# Editing an antibody Fv against a Devosia DUF6894 protein

The binder covers a patch of beta strands and adjoining loops on a DUF6894 domain-containing protein from Devosia. This surface mixes aromatic rings with arginines and glutamates, and includes a loop with two consecutive glycines. All structures and outcomes here come from computation, so no statement about binding rests on experiment.

Target sequence: MPRYFFHVRDGQYLPDLSGTLCESDEQARAQAISAASEMIVQLGARFFDLRGWQMRVEEEGGRPLFTLYFSGLIVAAE

Starting Fv: VH: QVQLVQSGAEVKKPGASVKVSCKASGYTFTTYGISWVRQAPGQGLEWMGVIYRGGITNYAQKLQGRVTMTTDTSTSTAYMELRSLRSDDTAVYYCARIGSSGKIVWGQGTTVTVSS VL: DIQMTQSPSSLSASVGDRVTITCRASEDIDFFLSWYQQKPGKAPKLLIYAAKILDTGVPSRFSGSGSGTDFTLTISSLQPEDFATYYCQQRFDGYTFGQGTKLEIK

Co-folded model of the target and the binder:
């Protein structure tokens, strides 16, 4: 069962040192969405203080799969 | 201890092919990718391509069509074959173990000389 | 392929000098940038990965900075053993190198 790494950037680089076993690339995509949702919820309103939030997913051997990007823009008069 | 041991030096004629081997030890071979890099005399490092778990490859655009990278998991050995050799393919060829951490382990290098 | 451009191509400096080498990627590579040192006849040695993280055993006079497309390697006080060629390498898509920066004794 392959191991996948979910590296986060939320203004700083937060490497995934442990990784997660997933049966397939498809399961890694689902795991990424689940993990990102939890992490963004934990940020709460501070999410809007970031210059974007990213998660890059790679398998243990270095093969890249995808990057998730999340950002929010507060629409302001100033 | 992680180690990559490459095959010996080769002398080839233009138009021939060369296949360099890279035998890995000290880790679970199938876990990590193997990247291949060459360096012509007095020149910089040139990435050639990579082979990942399951035989998935990504080749440098310049070499697409001339290079084939394979592995033999039963012997923990990676191979790089370069076909239709030219004199400007003269270089030291390195294999390197790569992974998601960004850490790297290099082989000792294999000199390939292409001359008429 | 992602192109990596280093500056300068060569540099002369004295022991004790502060040296800065830059690397620019042709597209956003986030923090997936490594720096290598190479001495003649040897395989390259990893100095820094993830743009800023020193590899085990690398002296603290080496530092890396940058993200996105613009990256910098700094040696705060040159030592005699630092005269070598330095390469950046992107690890975002493929593993392409910059052309190298040769650091020579003045």
């Amino acid at each position: 069962m392959p191991r996948y790494f979910f590296h986060v950037r939320d203004g700083q680089y937060l490497p995934d040192l442990s990784g997660t076993l997933c049966e397939s690339d498809e399961q890694a995509r689902a795991q990424a969405i689940s993990a990102a949702s939890e992490m963004i919820v934990q940020l709460g309103a501070r999410f809007f203080d970031l210059r974007g939030w990213q998660m890059r997913v790679e398998e243990e051997g270095g093969r890249p799969l995808f990057t998730l990007y999340f950002s929010g823009l507060i629409v302001a008069a100033e | 201890q992680v180690q990559l041991v490459q095959s010996g030096a080769e002398v080839k004629k233009p138009g021939a092919s060369v296949k360099v081997s890279c035998k890995a030890s000290g880790y679970t071979f199938t876990t990590y990718g193997i990247s291949w890099v060459r360096q012509a005399p007095g020149q910089g490092l040139e990435w050639m391509g990579v082979i990942y778990r399951g035989g998935i490859t990504n080749y440098a655009q310049k070499l697409q069509g001339r290079v084939t990278m394979t592995t033999d998991t039963s012997t923990s050995t990676a191979y790089m074959e370069l076909r239709s050799l030219r004199s400007d393919d003269t270089a030291v060829y390195y294999c390197a173990r790569i992974g998601s951490s960004g850490k790297i382990v290099w082989g000792q290098g294999t000199t390939v000389t292409v001359s008429s | 392929d992602i192109q990596m451009t280093q500056s300068p191509s060569s540099l002369s400096a004295s022991v004790g000098d502060r040296v800065t080498i830059t690397c620019r990627a042709s597209e956003d590579i986030d923090f997936f940038l490594s720096w290598y040192q190479q001495k003649p006849g040897k395989a390259p040695k990893l100095l820094i990965y993830a743009a800023k993280i020193l590899d085990t055993g690398v002296p603290s006079r080496f530092s890396g900075s940058g993200s996105g497309t613009d990256f910098t390697l700094t040696i705060s006080s040159l030592q005699p053993e630092d005269f070598a060629t330095y390469y950046c390498q992107q690890r975002f898509d493929g593993y392409t190198f910059g052309q190298g920066t040769k650091l020579e004794i003045k």

Binder residues are labelled VH or VL and numbered sequentially along each chain. Each step edits the working design, the best so far, and is compared with it.

## Step 1: VH I98→T

VH I98, in CDR-H3, only grazes target G61 and G62. Changing it to threonine has a positive predicted effect, and the edit is kept. VH T98 forms a hydrogen bond to the backbone of target G61. Glycines leave the main chain exposed, which probably suits a small hydroxyl better than a hydrocarbon. Contacts also shift elsewhere, with VL D28 gaining a salt bridge to target R9.

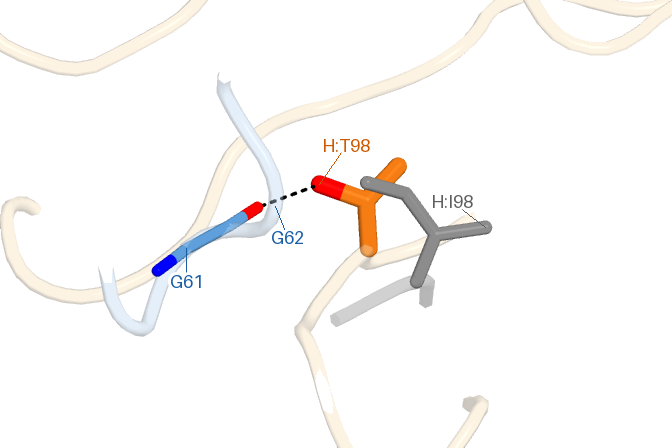
VH I98→T beside target G61 and G62, with the old side chain in gray, the new one in orange and target residues in blue. In every panel, a dashed line is a polar contact in that particular model; the description keeps to bonds found in a majority of the models.

## Step 2: VH Y52→D and VH R53→E

In CDR-H2, VH Y52 lies against target G62, R63 and P64. VH R53 touches target P2 and forms a salt bridge with target E59, close to the like charge of target R63. With both made acidic, the predicted effect is strongly negative, and the pair is dropped. The variant cannot be placed reliably on the target. Losing the ring and facing target E59 with negative charge are both plausible causes.

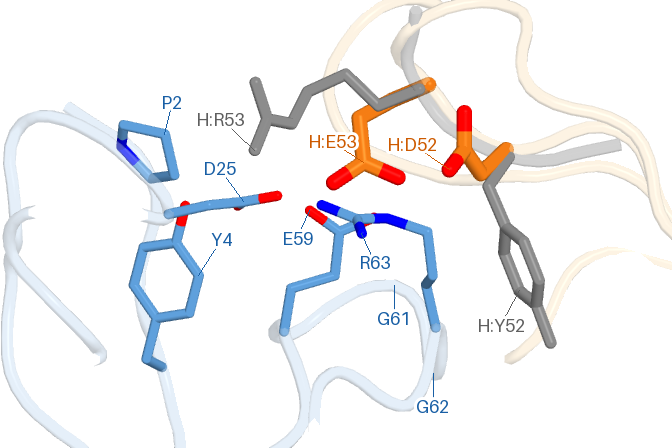
VH Y52→D and R53→E laid onto the earlier design's pose, near target P2, E59, G62 and R63.

## Step 3: VH K103→M and VL D30→E

VH K103 has no stable target contact, while VL D30, in CDR-L1, pairs with target R9 and rests against target Y13. The predicted effect is positive, and both edits join the working design.

VL E30 stays against target Y13 and trades the salt bridge for a hydrogen bond to target Q54. VH M103 still has no stable contact. VH Y32 gains a hydrogen bond to target E60, while VH T98 loses its bond to target G61. Glutamate's longer reach may help, but neither edit can be credited alone.

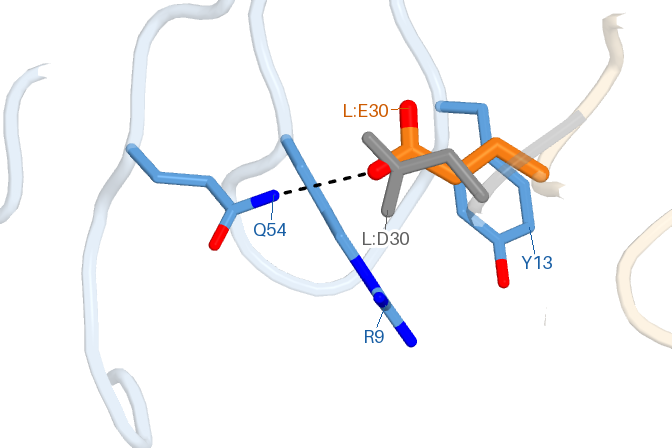
VL D30→E with target R9, Y13 and Q54.

## Step 4: VL D28→E and VL F31→H

VL D28 makes a salt bridge to target R9 and a hydrogen bond to target Y13, and VL F31 nestles against target H7, Y13 and P15. These CDR-L1 edits have a negative predicted effect and are discarded. VL E28 keeps the hydrogen bond but meets target R9 without a salt bridge, and VL H31 loses target Y13. The cost may come from poorer charge pairing, the smaller and more polar ring, or both.

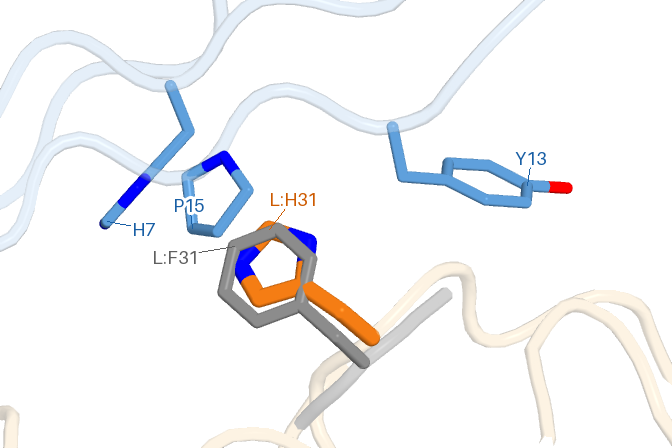
VL F31→H with target H7, Y13 and P15.

## Step 5: VL F92→E and VL Y95→N

In CDR-L3, VL F92 lies along target R56 and hydrogen-bonds to it through its own backbone, while VL Y95 brushes target G62. The predicted effect of replacing both is strongly negative, so the working design stands. No dependable model of the complex emerges. A glutamate might be expected to suit the arginine, but it apparently cannot make up for removing both rings.

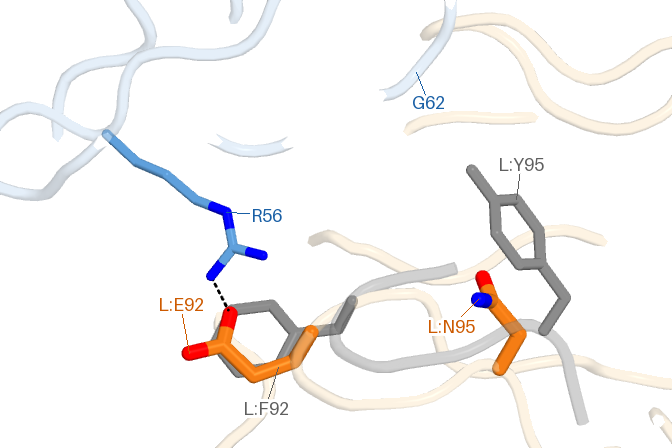
VL F92→E and Y95→N with target R56 and G62.

## Step 6: VL F32→L

The ring of VL F32, in CDR-L1, contacts target H7 and R56. Leucine here has a negative predicted effect and is not adopted. VL L32 retains target R56 but loses target H7, and nearby VL D28 and E30 lose contacts with target Y13. This single edit suggests that a broad, flat ring spans the two strand residues better than a branched chain.

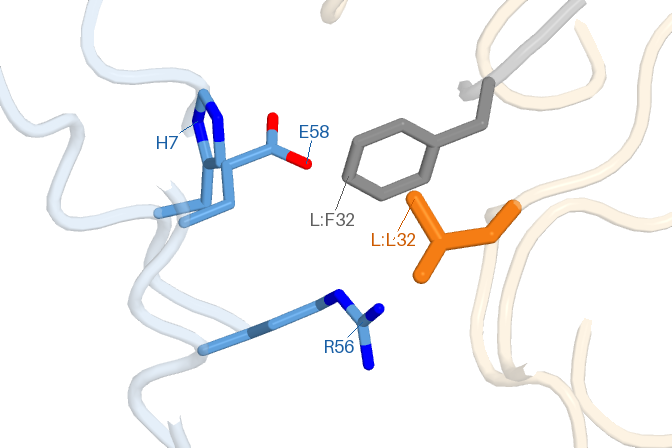
VL F32→L with target H7, R56 and E58.

## Step 7: VH M103→K and VL F92→D

VH M103, which has no lasting target contact, returns to lysine, and aspartate replaces the VL F92 ring on target R56. The predicted effect is strongly negative, and neither edit is kept. VL D92 preserves the backbone hydrogen bond and even adds a salt bridge to target R56. An exposed ion pair may be worth less than a ring covering the arginine, although the reversion could share the blame.

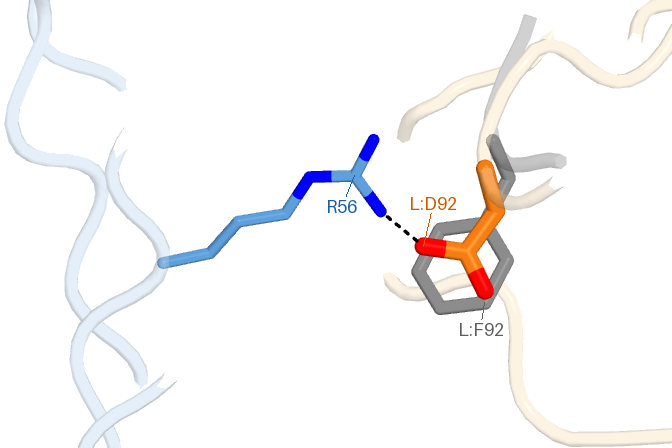
VL F92→D with target R56.

## Step 8: VL D28→T and VL A50→R

VL D28 engages target R9 and Y13, whereas VL A50, in CDR-L2, has no persistent contact. Together the edits give a strongly negative predicted effect and are set aside. VL T28 still bonds to target Y13 but cannot form the salt bridge. VL R50 only skims target F5, H7, D16 and L17, and VL I53 loses its contact with target L17. The lost ion pair and a bulky, poorly partnered charge may both contribute.

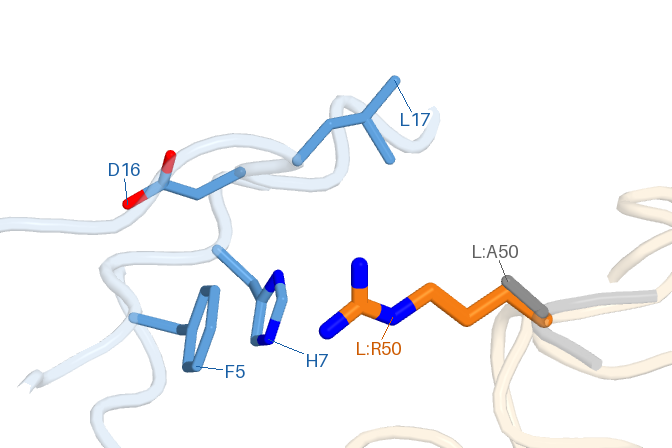
VL A50→R with target F5, H7, D16 and L17.

## Step 9: VH R53→V and VL F92→Q

VH R53 touches target P2 and pairs with target E59, while VL F92 covers target R56. The predicted effect is strongly negative, leaving the working design unchanged. VH V53 loses the salt bridge and only just reaches target R63, and the backbone bond from VH T31 to target G61 disappears. VL Q92 exchanges ring packing for a further hydrogen bond to target R56. Either edit could account for the decline.

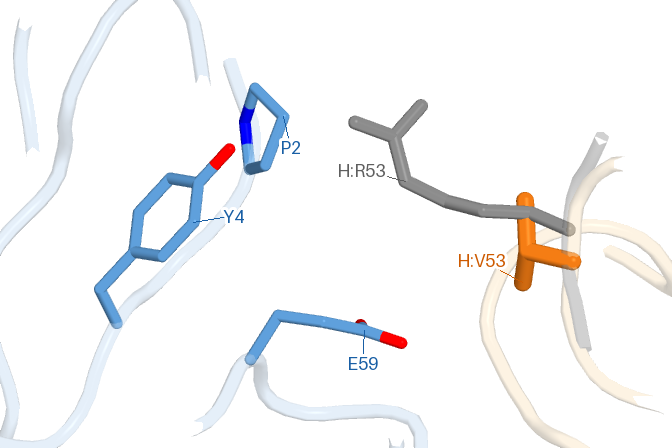
VH R53→V with target P2, Y4 and E59.

## Step 10: VH G99→Q and VL F31→W

VH G99, in CDR-H3, lightly touches target E60, G61 and G62, and VL F31 sits on target H7, Y13 and P15. Enlarging both has a strongly negative predicted effect, and the edits are dropped. Each new residue keeps the same partners, but VH T31 loses its backbone bond to target G61. A side chain at VH 99 may crowd the target loop, though a cost from tryptophan cannot be excluded.

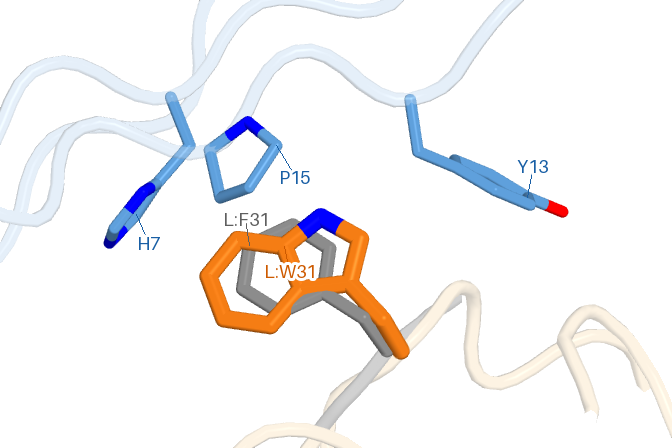
VL F31→W with target H7, Y13 and P15.

## Step 11: VH Y32→G and VL F31→Y

VH Y32, in CDR-H1, rests on target E60 and G61 and hydrogen-bonds to the former. VL F31 contacts target H7, Y13 and P15. Here the predicted effect is strongly negative, and the working design stays as it is.

VH G32 makes a backbone bond to target E60, and VL Y31 hydrogen-bonds to target H7. However, VH T31, G33 and S100 all lose their backbone bonds to the target loop. Replacing a ring with flexible glycine plausibly loosens this network, but that edit is not tested alone.

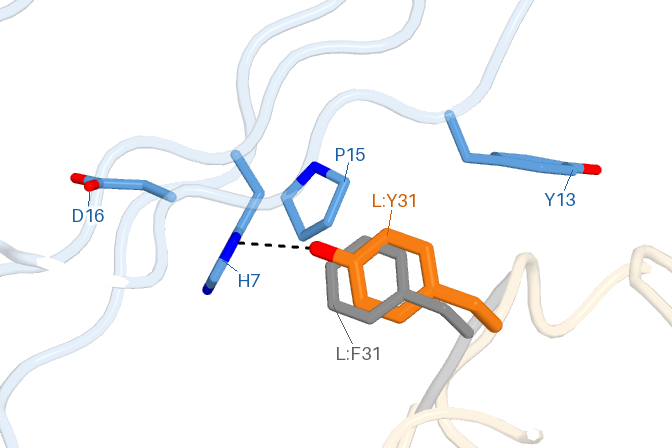
VL F31→Y with target H7, Y13, P15 and D16.

## Step 12: VL F32→Y

This edit adds a hydroxyl to the VL F32 ring, which meets target H7 and R56. Its predicted effect is negative, so phenylalanine stays. VL Y32 keeps both partners, and the only loss is the packing of VH R53 against target E59. The contacts do not clearly explain the result.

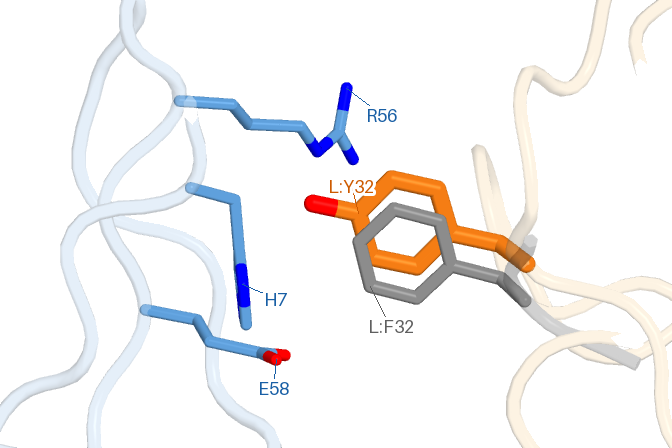
VL F32→Y with target H7, R56 and E58.

## Step 13: VH S100→V and VL D55→H

VH S100, in CDR-H3, touches target F5 and shares a backbone hydrogen bond with target E60. VL D55, in CDR-L2, has no stable contact. The pair has a positive predicted effect and is carried forward.

VH V100 keeps serine's contacts and also presses against target E58 and E60, while VL H55 still lacks a stable partner. Valine probably fills the space between the target's ring and the carbon stems of its glutamates more fully. An indirect contribution from the VL edit remains possible.

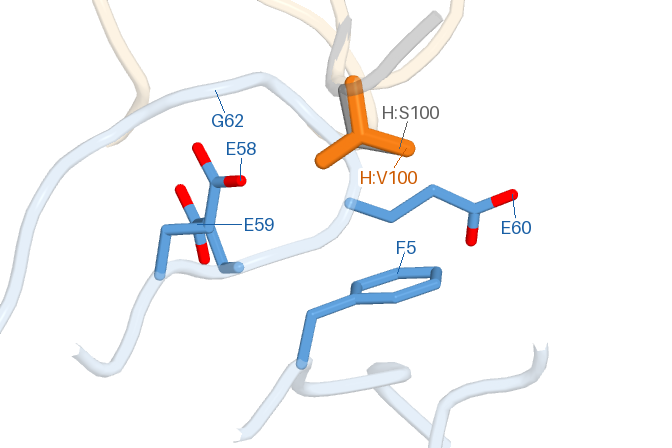
VH S100→V with target F5, E58 and E60.

## Step 14: VH Y52→Q and VH V100→T

VH Y52 now hydrogen-bonds to the backbone of target G62 while lying across target G62, R63 and P64. VH V100 sits among target F5, E58 and E60. The predicted effect is negative, and both edits are discarded. VH Q52 retains only target R63, whereas VH T100 keeps valine's contacts and adds a hydrogen bond to the backbone of target E60. The missing ring seems the likelier cause, though threonine's polarity may also matter.

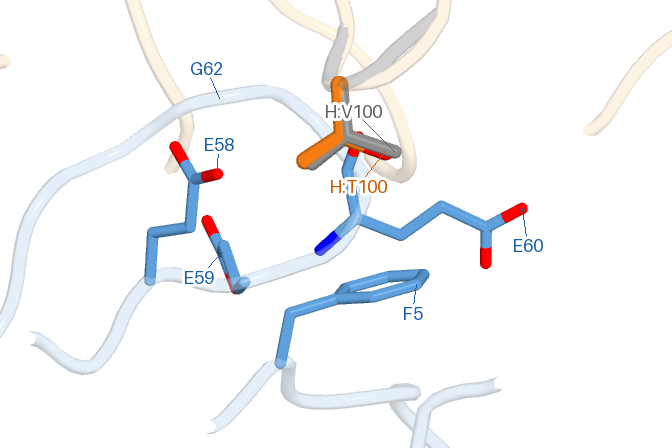
VH V100→T with target F5, E58 and E60.

## Step 15: VH G99→Y and VL F92→L

VH G99 lies just within reach of target E60, G61 and G62, and VL F92 holds target R56 by ring and backbone. A strongly negative predicted effect follows, and neither edit is retained. VH Y99 touches and hydrogen-bonds to target E60, but VH T31 and G33 lose their backbone bonds to target G61. VL L92 meets target R56 without the backbone bond. As in step 10, bulk at VH 99 may disturb the loop pairing, and leucine may add its own cost.

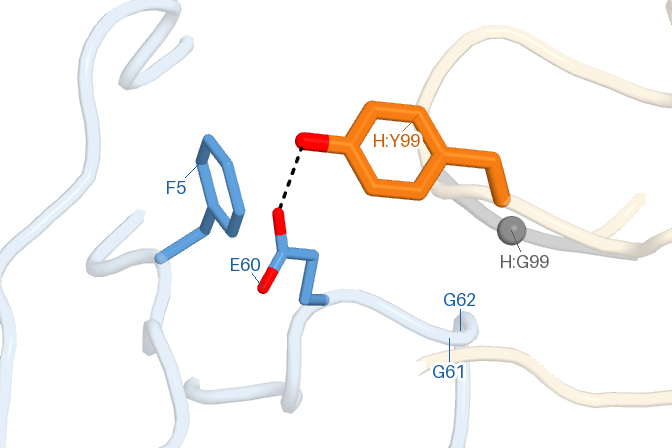
VH G99→Y with target F5, E60, G61 and G62.

## The design with VH I98→T, S100→V, K103→M and VL D30→E, D55→H

The best design overall is the working design from step 13, which also carries the edits of steps 1 and 3. Relative to the start, their combined predicted effect is strongly positive, and the interface is modelled with confidence.

Final Fv: VH: QVQLVQSGAEVKKPGASVKVSCKASGYTFTTYGISWVRQAPGQGLEWMGVIYRGGITNYAQKLQGRVTMTTDTSTSTAYMELRSLRSDDTAVYYCARTGVSGMIVWGQGTTVTVSS VL: DIQMTQSPSSLSASVGDRVTITCRASEDIEFFLSWYQQKPGKAPKLLIYAAKILHTGVPSRFSGSGSGTDFTLTISSLQPEDFATYYCQQRFDGYTFGQGTKLEIK

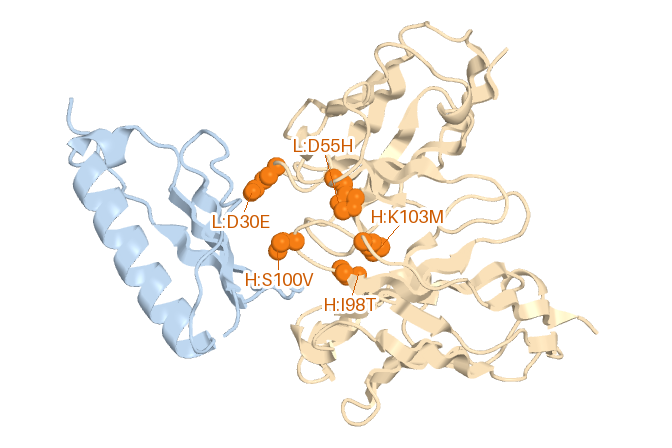
The whole final complex, with the target in pale blue, the binder in pale orange and side chains that differ from the start as orange spheres.

## What the predictions favor on this target

At the target's E60–P64 loop, the predictions favor backbone pairing through VH T31, G33 and V100, flanked by tyrosines at VH 32 and 52. In CDR-H3 they favor a small polar residue at VH 98, glycine at VH 99 and a compact hydrophobic residue at VH 100.

Over target H7, Y13, P15 and R56, they favor phenylalanines at VL 31, 32 and 92. The evidence is cleanest at VL 32, since the other two change only in paired edits. Complementary charges complete the modelled interface: VH R53 with target D25 and E59, VL D28 and E30 with target R9, and VL R91 with target E58.

The predictions argue against removing the charge at VH 53 or VL 28, adding bulk at VH 99 or VL 50, and exchanging interface rings for polar side chains. A new hydrogen bond or salt bridge appears to be poor compensation for lost ring packing or backbone pairing.